Student: A phenylalanine in a target loop stands out at this site, with heavy-chain arginines and a valine against it. The target is a type VI lipoprotein IgE-like C-terminal domain-containing protein from Methylococcales, and the binder is an antibody Fv, numbered sequentially along each chain.

Target: MPTFRKIVRLALLSLFLAACSSEMTAPPALVFDVTANAQTNNGGLFYFIVRSSNDKQFVLESYQDVAGKAFSDPPDTNQIGIFSIVPGTKQECTVSPPAQGTIALYFLYTQPGSQWKKLLSTPLANKYNINLTATSQVEIREPKPWYLSWF

Starting Fv: VH: QVQLQQSGAELAKPGASVNLSCKASGYTFRRHIMHWVKQRPGQGLEWIGYITIVDDFKSYNQQFKDKATLTADKSSSTAYMQLSRLTYEDSSVYYCARTFNEYYDFLLAMDVWGTGTTVTVSS VL: DVLMTQIPLSLPVSLGDQASISCRSSQNLQRSDGDNMLEWYLQKPGQSPKLLIYKASNRFSGVPDRFSGSGSGTDFTLKISRVEAEDLGVYYCFQDRILPFTFGSGTKLEIK

Tutor: That is target F71. Every structure and binding effect here is a model's prediction, untested at the bench.

Student: What does heavy-chain D56S do? The aspartate has no stable target contact.

Tutor: It is predicted to be tolerated, without displacing the starting design as incumbent. Serine makes no lasting contact either.

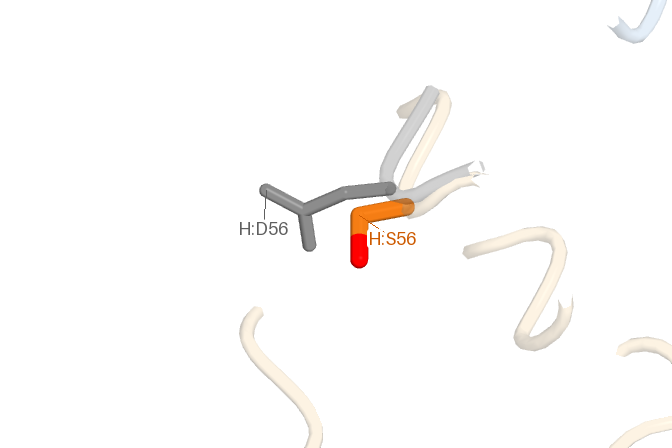
Heavy-chain D56S, with no target residue near enough to draw; close-ups show old side chains gray, new ones orange and target residues blue. These views use one predicted model apiece and draw its polar contacts as dashes; the text goes by what most predictions agree on, which may be fewer bonds.

Student: And heavy-chain R31Y, where the CDR-H1 arginine rests on target F71?

Tutor: The variant scores below the incumbent and has no reliable pose. A rigid ring may fit beside F71 less well than flexible arginine.

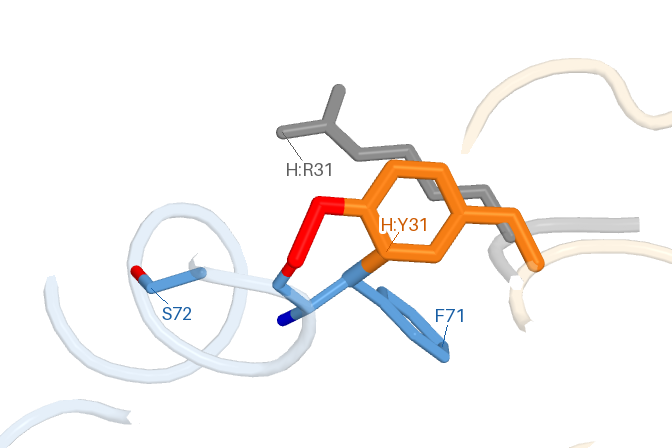
Heavy-chain R31Y with target F71 and S72.

Student: What about heavy-chain F57S with F106R? These phenylalanines touch target V86 and Y47, respectively.

Tutor: The predicted effect is strongly negative, and the pose is uncertain. Polar replacements probably sacrifice hydrophobic packing, though neither mutation can be blamed individually.

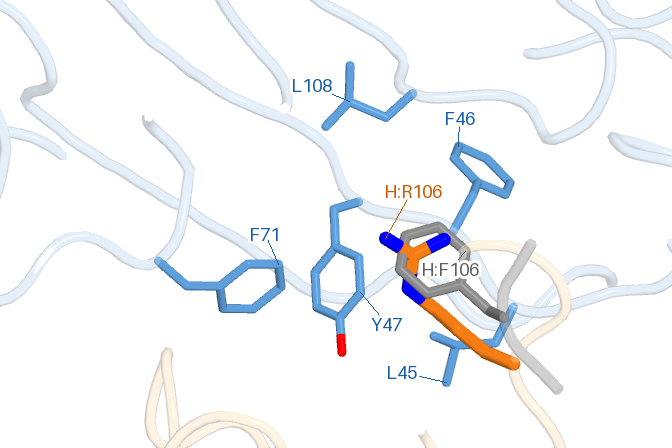
Heavy-chain F106R with target L45, F46, Y47, F71 and L108.

Student: Suppose heavy-chain T52I accompanies D56S. T52, in CDR-H2, touches and hydrogen-bonds to target S84, while D56 has no regular partner.

Tutor: This is predicted to be advantageous, and both mutations enter the incumbent. Isoleucine loses the hydrogen bond but still meets S84. The pose shifts, and the heavy-chain R31 backbone bonds to target Y47. Since D56S alone is neutral, T52I is the likelier cause, perhaps because the surroundings are largely nonpolar.

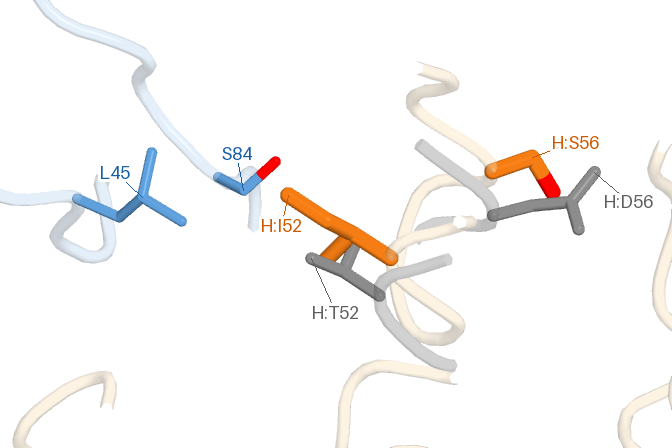
Heavy-chain T52I and D56S with target L45 and S84.

Student: How does heavy-chain K58T fare with light-chain S32G? The lysine has no steady contact, and the serine hydrogen-bonds to target N42.

Tutor: It scores level with the incumbent, which stays. T58 remains unengaged, G32 only grazes N42, and heavy-chain D55 loses its packing against target S84. The serine's bond seems dispensable.

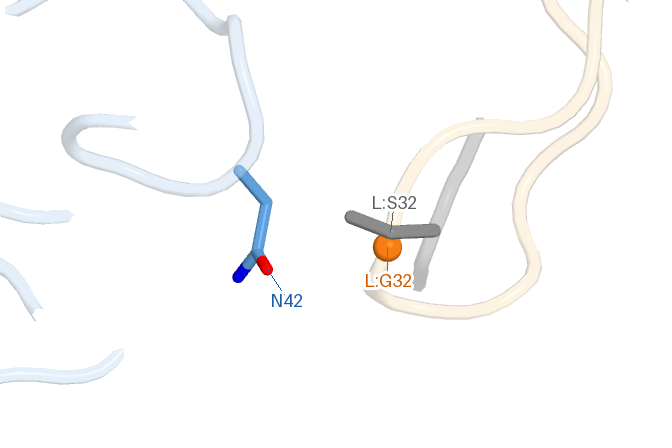
Light-chain S32G with target N42.

Student: And heavy-chain R31M with F106P? R31 touches target F71 and bonds to Y47 through its backbone; F106, in CDR-H3, lies against L45, F46 and Y47.

Tutor: Together they are predicted to impair binding. Methionine keeps F71 without the backbone bond, and proline loses F46, although heavy-chain I52 gains target L45. Reduced aromatic packing could contribute, but the mutations' effects cannot be separated.

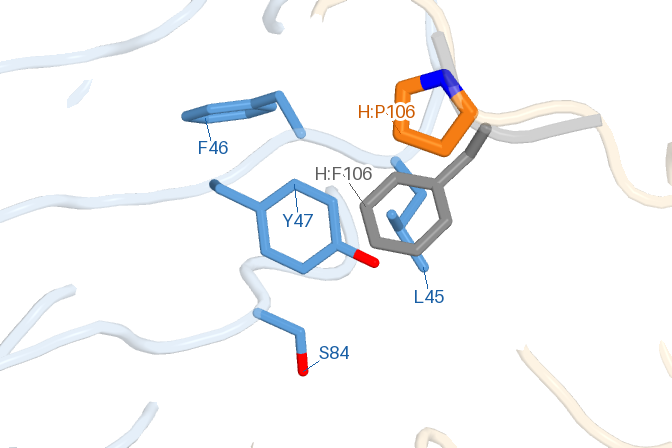
Heavy-chain F106P with target L45, F46, Y47 and S84.

Student: What if heavy-chain R31L comes with Y104Q? R31 has those same contacts, while Y104 rests on target helix residue A67 and hydrogen-bonds to its backbone.

Tutor: That is predicted to be severely damaging. No trustworthy pose emerges. Glutamine may be a poor substitute for a broad ring against the helix, but losing the arginine could also be responsible.

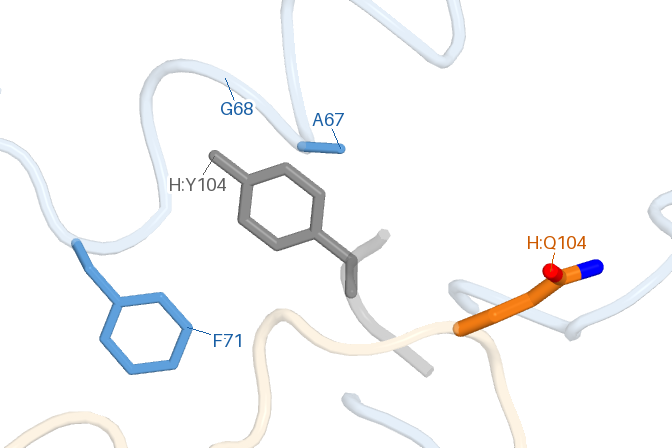
Heavy-chain Y104Q, overlaid on the earlier design's pose, with target A67, G68 and F71.

Student: What about heavy-chain Y103G? This CDR-H3 tyrosine has no persistent target contact.

Tutor: It scores far above the incumbent and replaces it. Glycine makes no steady contact either, but the pose moves. Heavy-chain I33 and I52 gain target L45, and I52 also gains Y47. Heavy-chain R30 loses its packing on F71, R31 its bond to Y47, and F106 its contact with F46. Less bulk or more flexibility may let the loop settle differently.

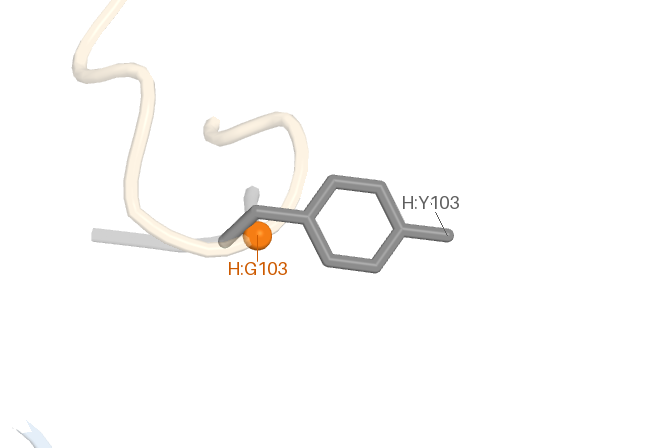
Heavy-chain Y103G, with no target residue close enough to draw.

Student: On this background, what do heavy-chain K58T and light-chain S32G do? K58 is still unengaged, and S32 still bonds to target N42.

Tutor: The predicted effect is neutral, so neither is kept. Threonine finds no stable partner and glycine merely brushes N42, as before.

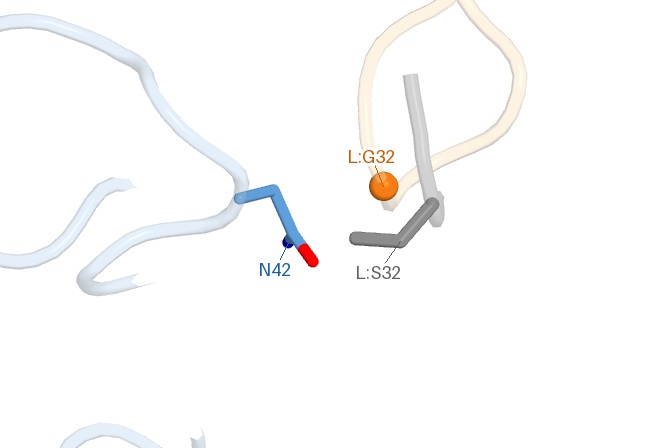
Light-chain S32G beside target N42.

Student: And light-chain S32G alone, removing the hydroxyl that bonds to target N42?

Tutor: It is predicted to be tolerated, and the incumbent stands. Glycine hardly reaches N42. Heavy-chain R30 gains a salt bridge to target D73, while I52 loses L45. These changes may offset one another, or simply matter little.

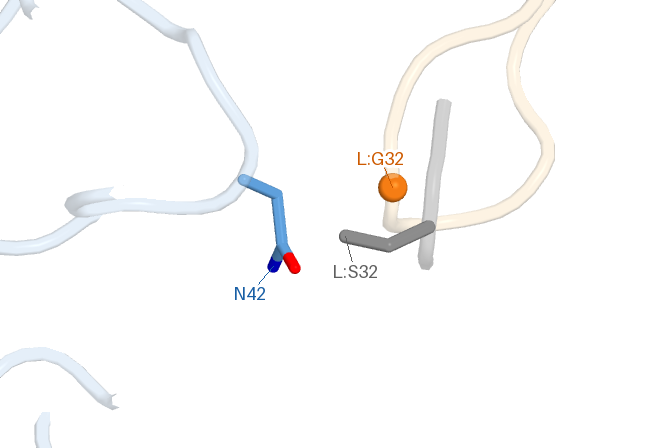
The single mutation light-chain S32G with target N42.

Student: How about heavy-chain R31D and F57W, whose original side chains touch target F71 and V86, respectively?

Tutor: The pair scores below the incumbent. Both contacts survive, but heavy-chain R30 loses its hydrogen bond to the target S72 backbone. A negative charge near target D73 or the bulkier ring might be responsible.

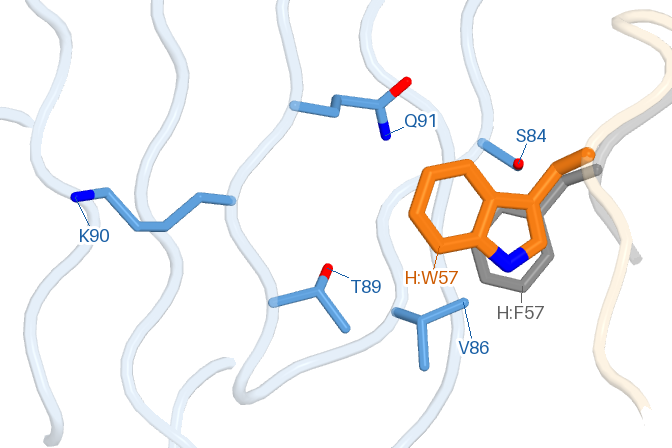
Heavy-chain F57W with target S84, V86, T89, K90 and Q91.

Student: What does heavy-chain D105I do, where aspartate sits against target T110?

Tutor: Its predicted effect is negative. Isoleucine still touches T110, but the contact changes seen with Y103G reverse: heavy-chain I33 and I52 leave L45, I52 leaves Y47, and the older contacts of R30, R31 and F106 return. Aspartate may help hold the loop in the more favorable arrangement.

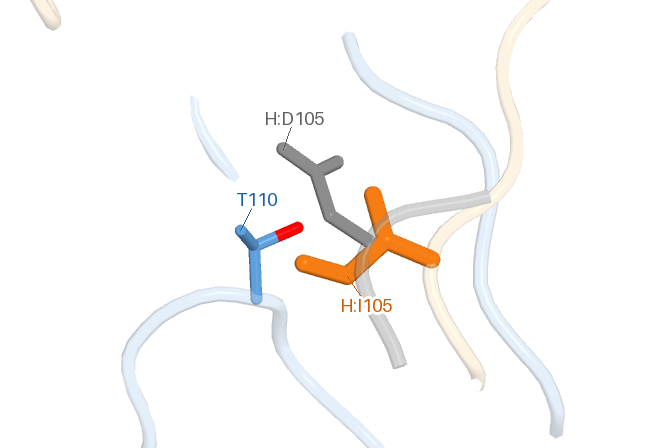
Heavy-chain D105I with target T110.

Student: And heavy-chain D55T with F106V? D55 lies on target F83 and S84, hydrogen-bonding to the S84 backbone and side chain. F106 now touches Y47 and F71.

Tutor: This is predicted to impair binding sharply. Threonine touches I82 and F83 and keeps the S84 side-chain bond, but loses the backbone bond. Valine meets L45 and Y47 but misses F71. Either the poorer hold on the strand or the missing ring could explain it.

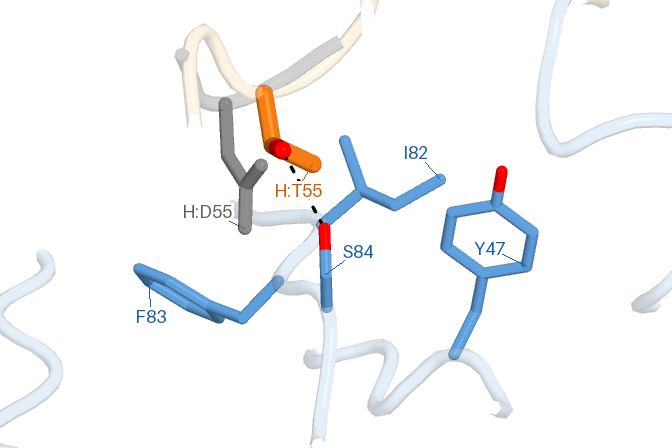
Heavy-chain D55T with target Y47, I82, F83 and S84.

Student: What about heavy-chain I52T with D55E? I52 contacts target L45, Y47 and S84, and D55 has that grip on F83 and S84.

Tutor: The variant scores far below the incumbent, with no dependable pose. Threonine restores a smaller, polar side chain, and glutamate may be too long for aspartate's bonding geometry. Their shares are unknown.

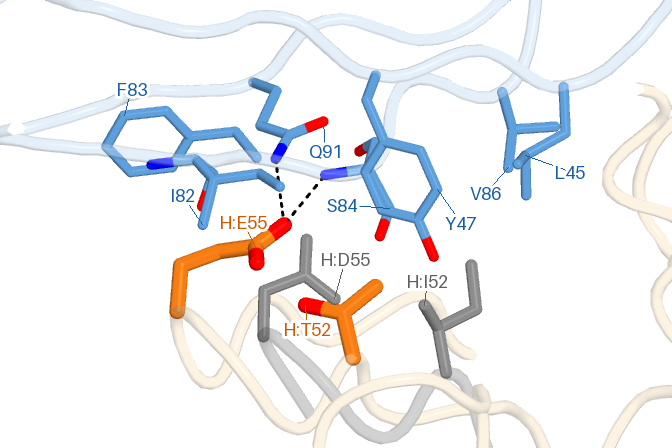
Heavy-chain D55E and I52T with target L45, Y47, I82, F83, S84 and V86.

Student: Does heavy-chain K58T matter alone, given that the lysine has no regular target partner?

Tutor: It is predicted to be tolerated, leaving the incumbent in place. Threonine has no partner either, consistent with a position outside the interface.

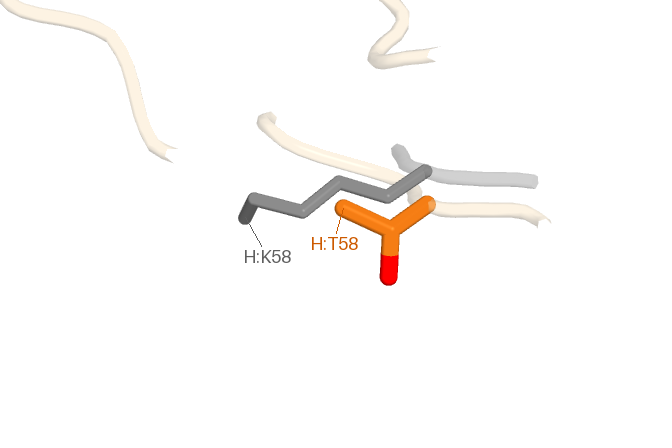
Heavy-chain K58T, with no target residue within drawing range.

Student: And light-chain D33A, where the CDR-L1 aspartate touches target N42?

Tutor: It scores about the same and is not kept. Alanine still touches N42 and bonds to it through its backbone, while light-chain R31 and D35 also gain hydrogen bonds to that residue. The contacts do not explain why this brings no predicted benefit.

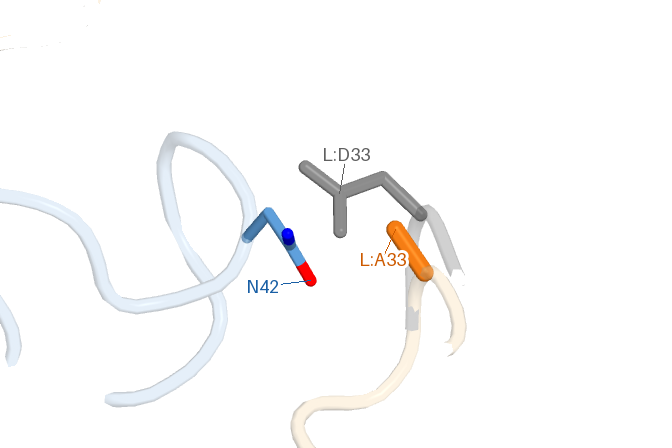
Light-chain D33A with target N42.

Student: Which design is best overall?

Tutor: The one carrying heavy-chain T52I, D56S and Y103G. It scores far above the start, with a confidently predicted interface.

Final Fv: VH: QVQLQQSGAELAKPGASVNLSCKASGYTFRRHIMHWVKQRPGQGLEWIGYIIIVDSFKSYNQQFKDKATLTADKSSSTAYMQLSRLTYEDSSVYYCARTFNEGYDFLLAMDVWGTGTTVTVSS VL: DVLMTQIPLSLPVSLGDQASISCRSSQNLQRSDGDNMLEWYLQKPGQSPKLLIYKASNRFSGVPDRFSGSGSGTDFTLKISRVEAEDLGVYYCFQDRILPFTFGSGTKLEIK

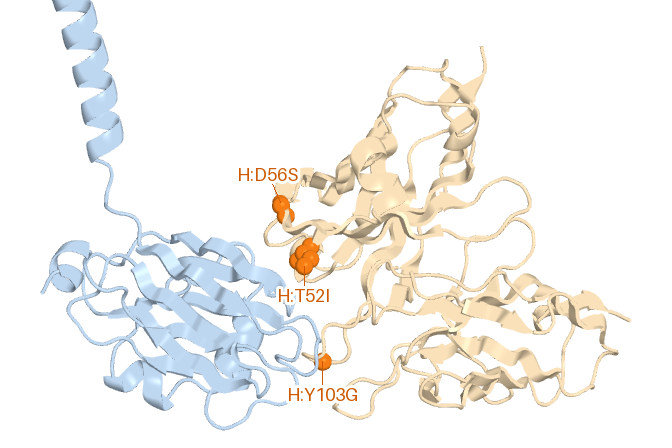
The final complex, with the target pale blue, the binder pale orange and side chains differing from the start as orange spheres.

Student: So what does this target want from a binder?

Tutor: The predictions favor hydrophobic heavy-chain packing over target L45, Y47, F71 and I82, supplied by I33, I52, V54 and F106, with glycine at nearby position 103. They also favor keeping heavy-chain R31 against target F71, R30 bonded to the S72 backbone, and D105 by T110.

Heavy-chain D55 bonding to target S84, F57 on V86, and Y104 on Y63 and A67 look worth preserving, as does the ring of F106, though evidence for these comes only from paired mutations. Heavy-chain 56 and 58 and light-chain 32 and 33 accept the substitutions tried, and extra bonds to target N42 bring no predicted gain.

The things to avoid are tyrosine at heavy-chain 31, isoleucine at 105 and, more tentatively, changing the short acidic side chain at 55 or replacing the contacting aromatics with smaller or polar residues.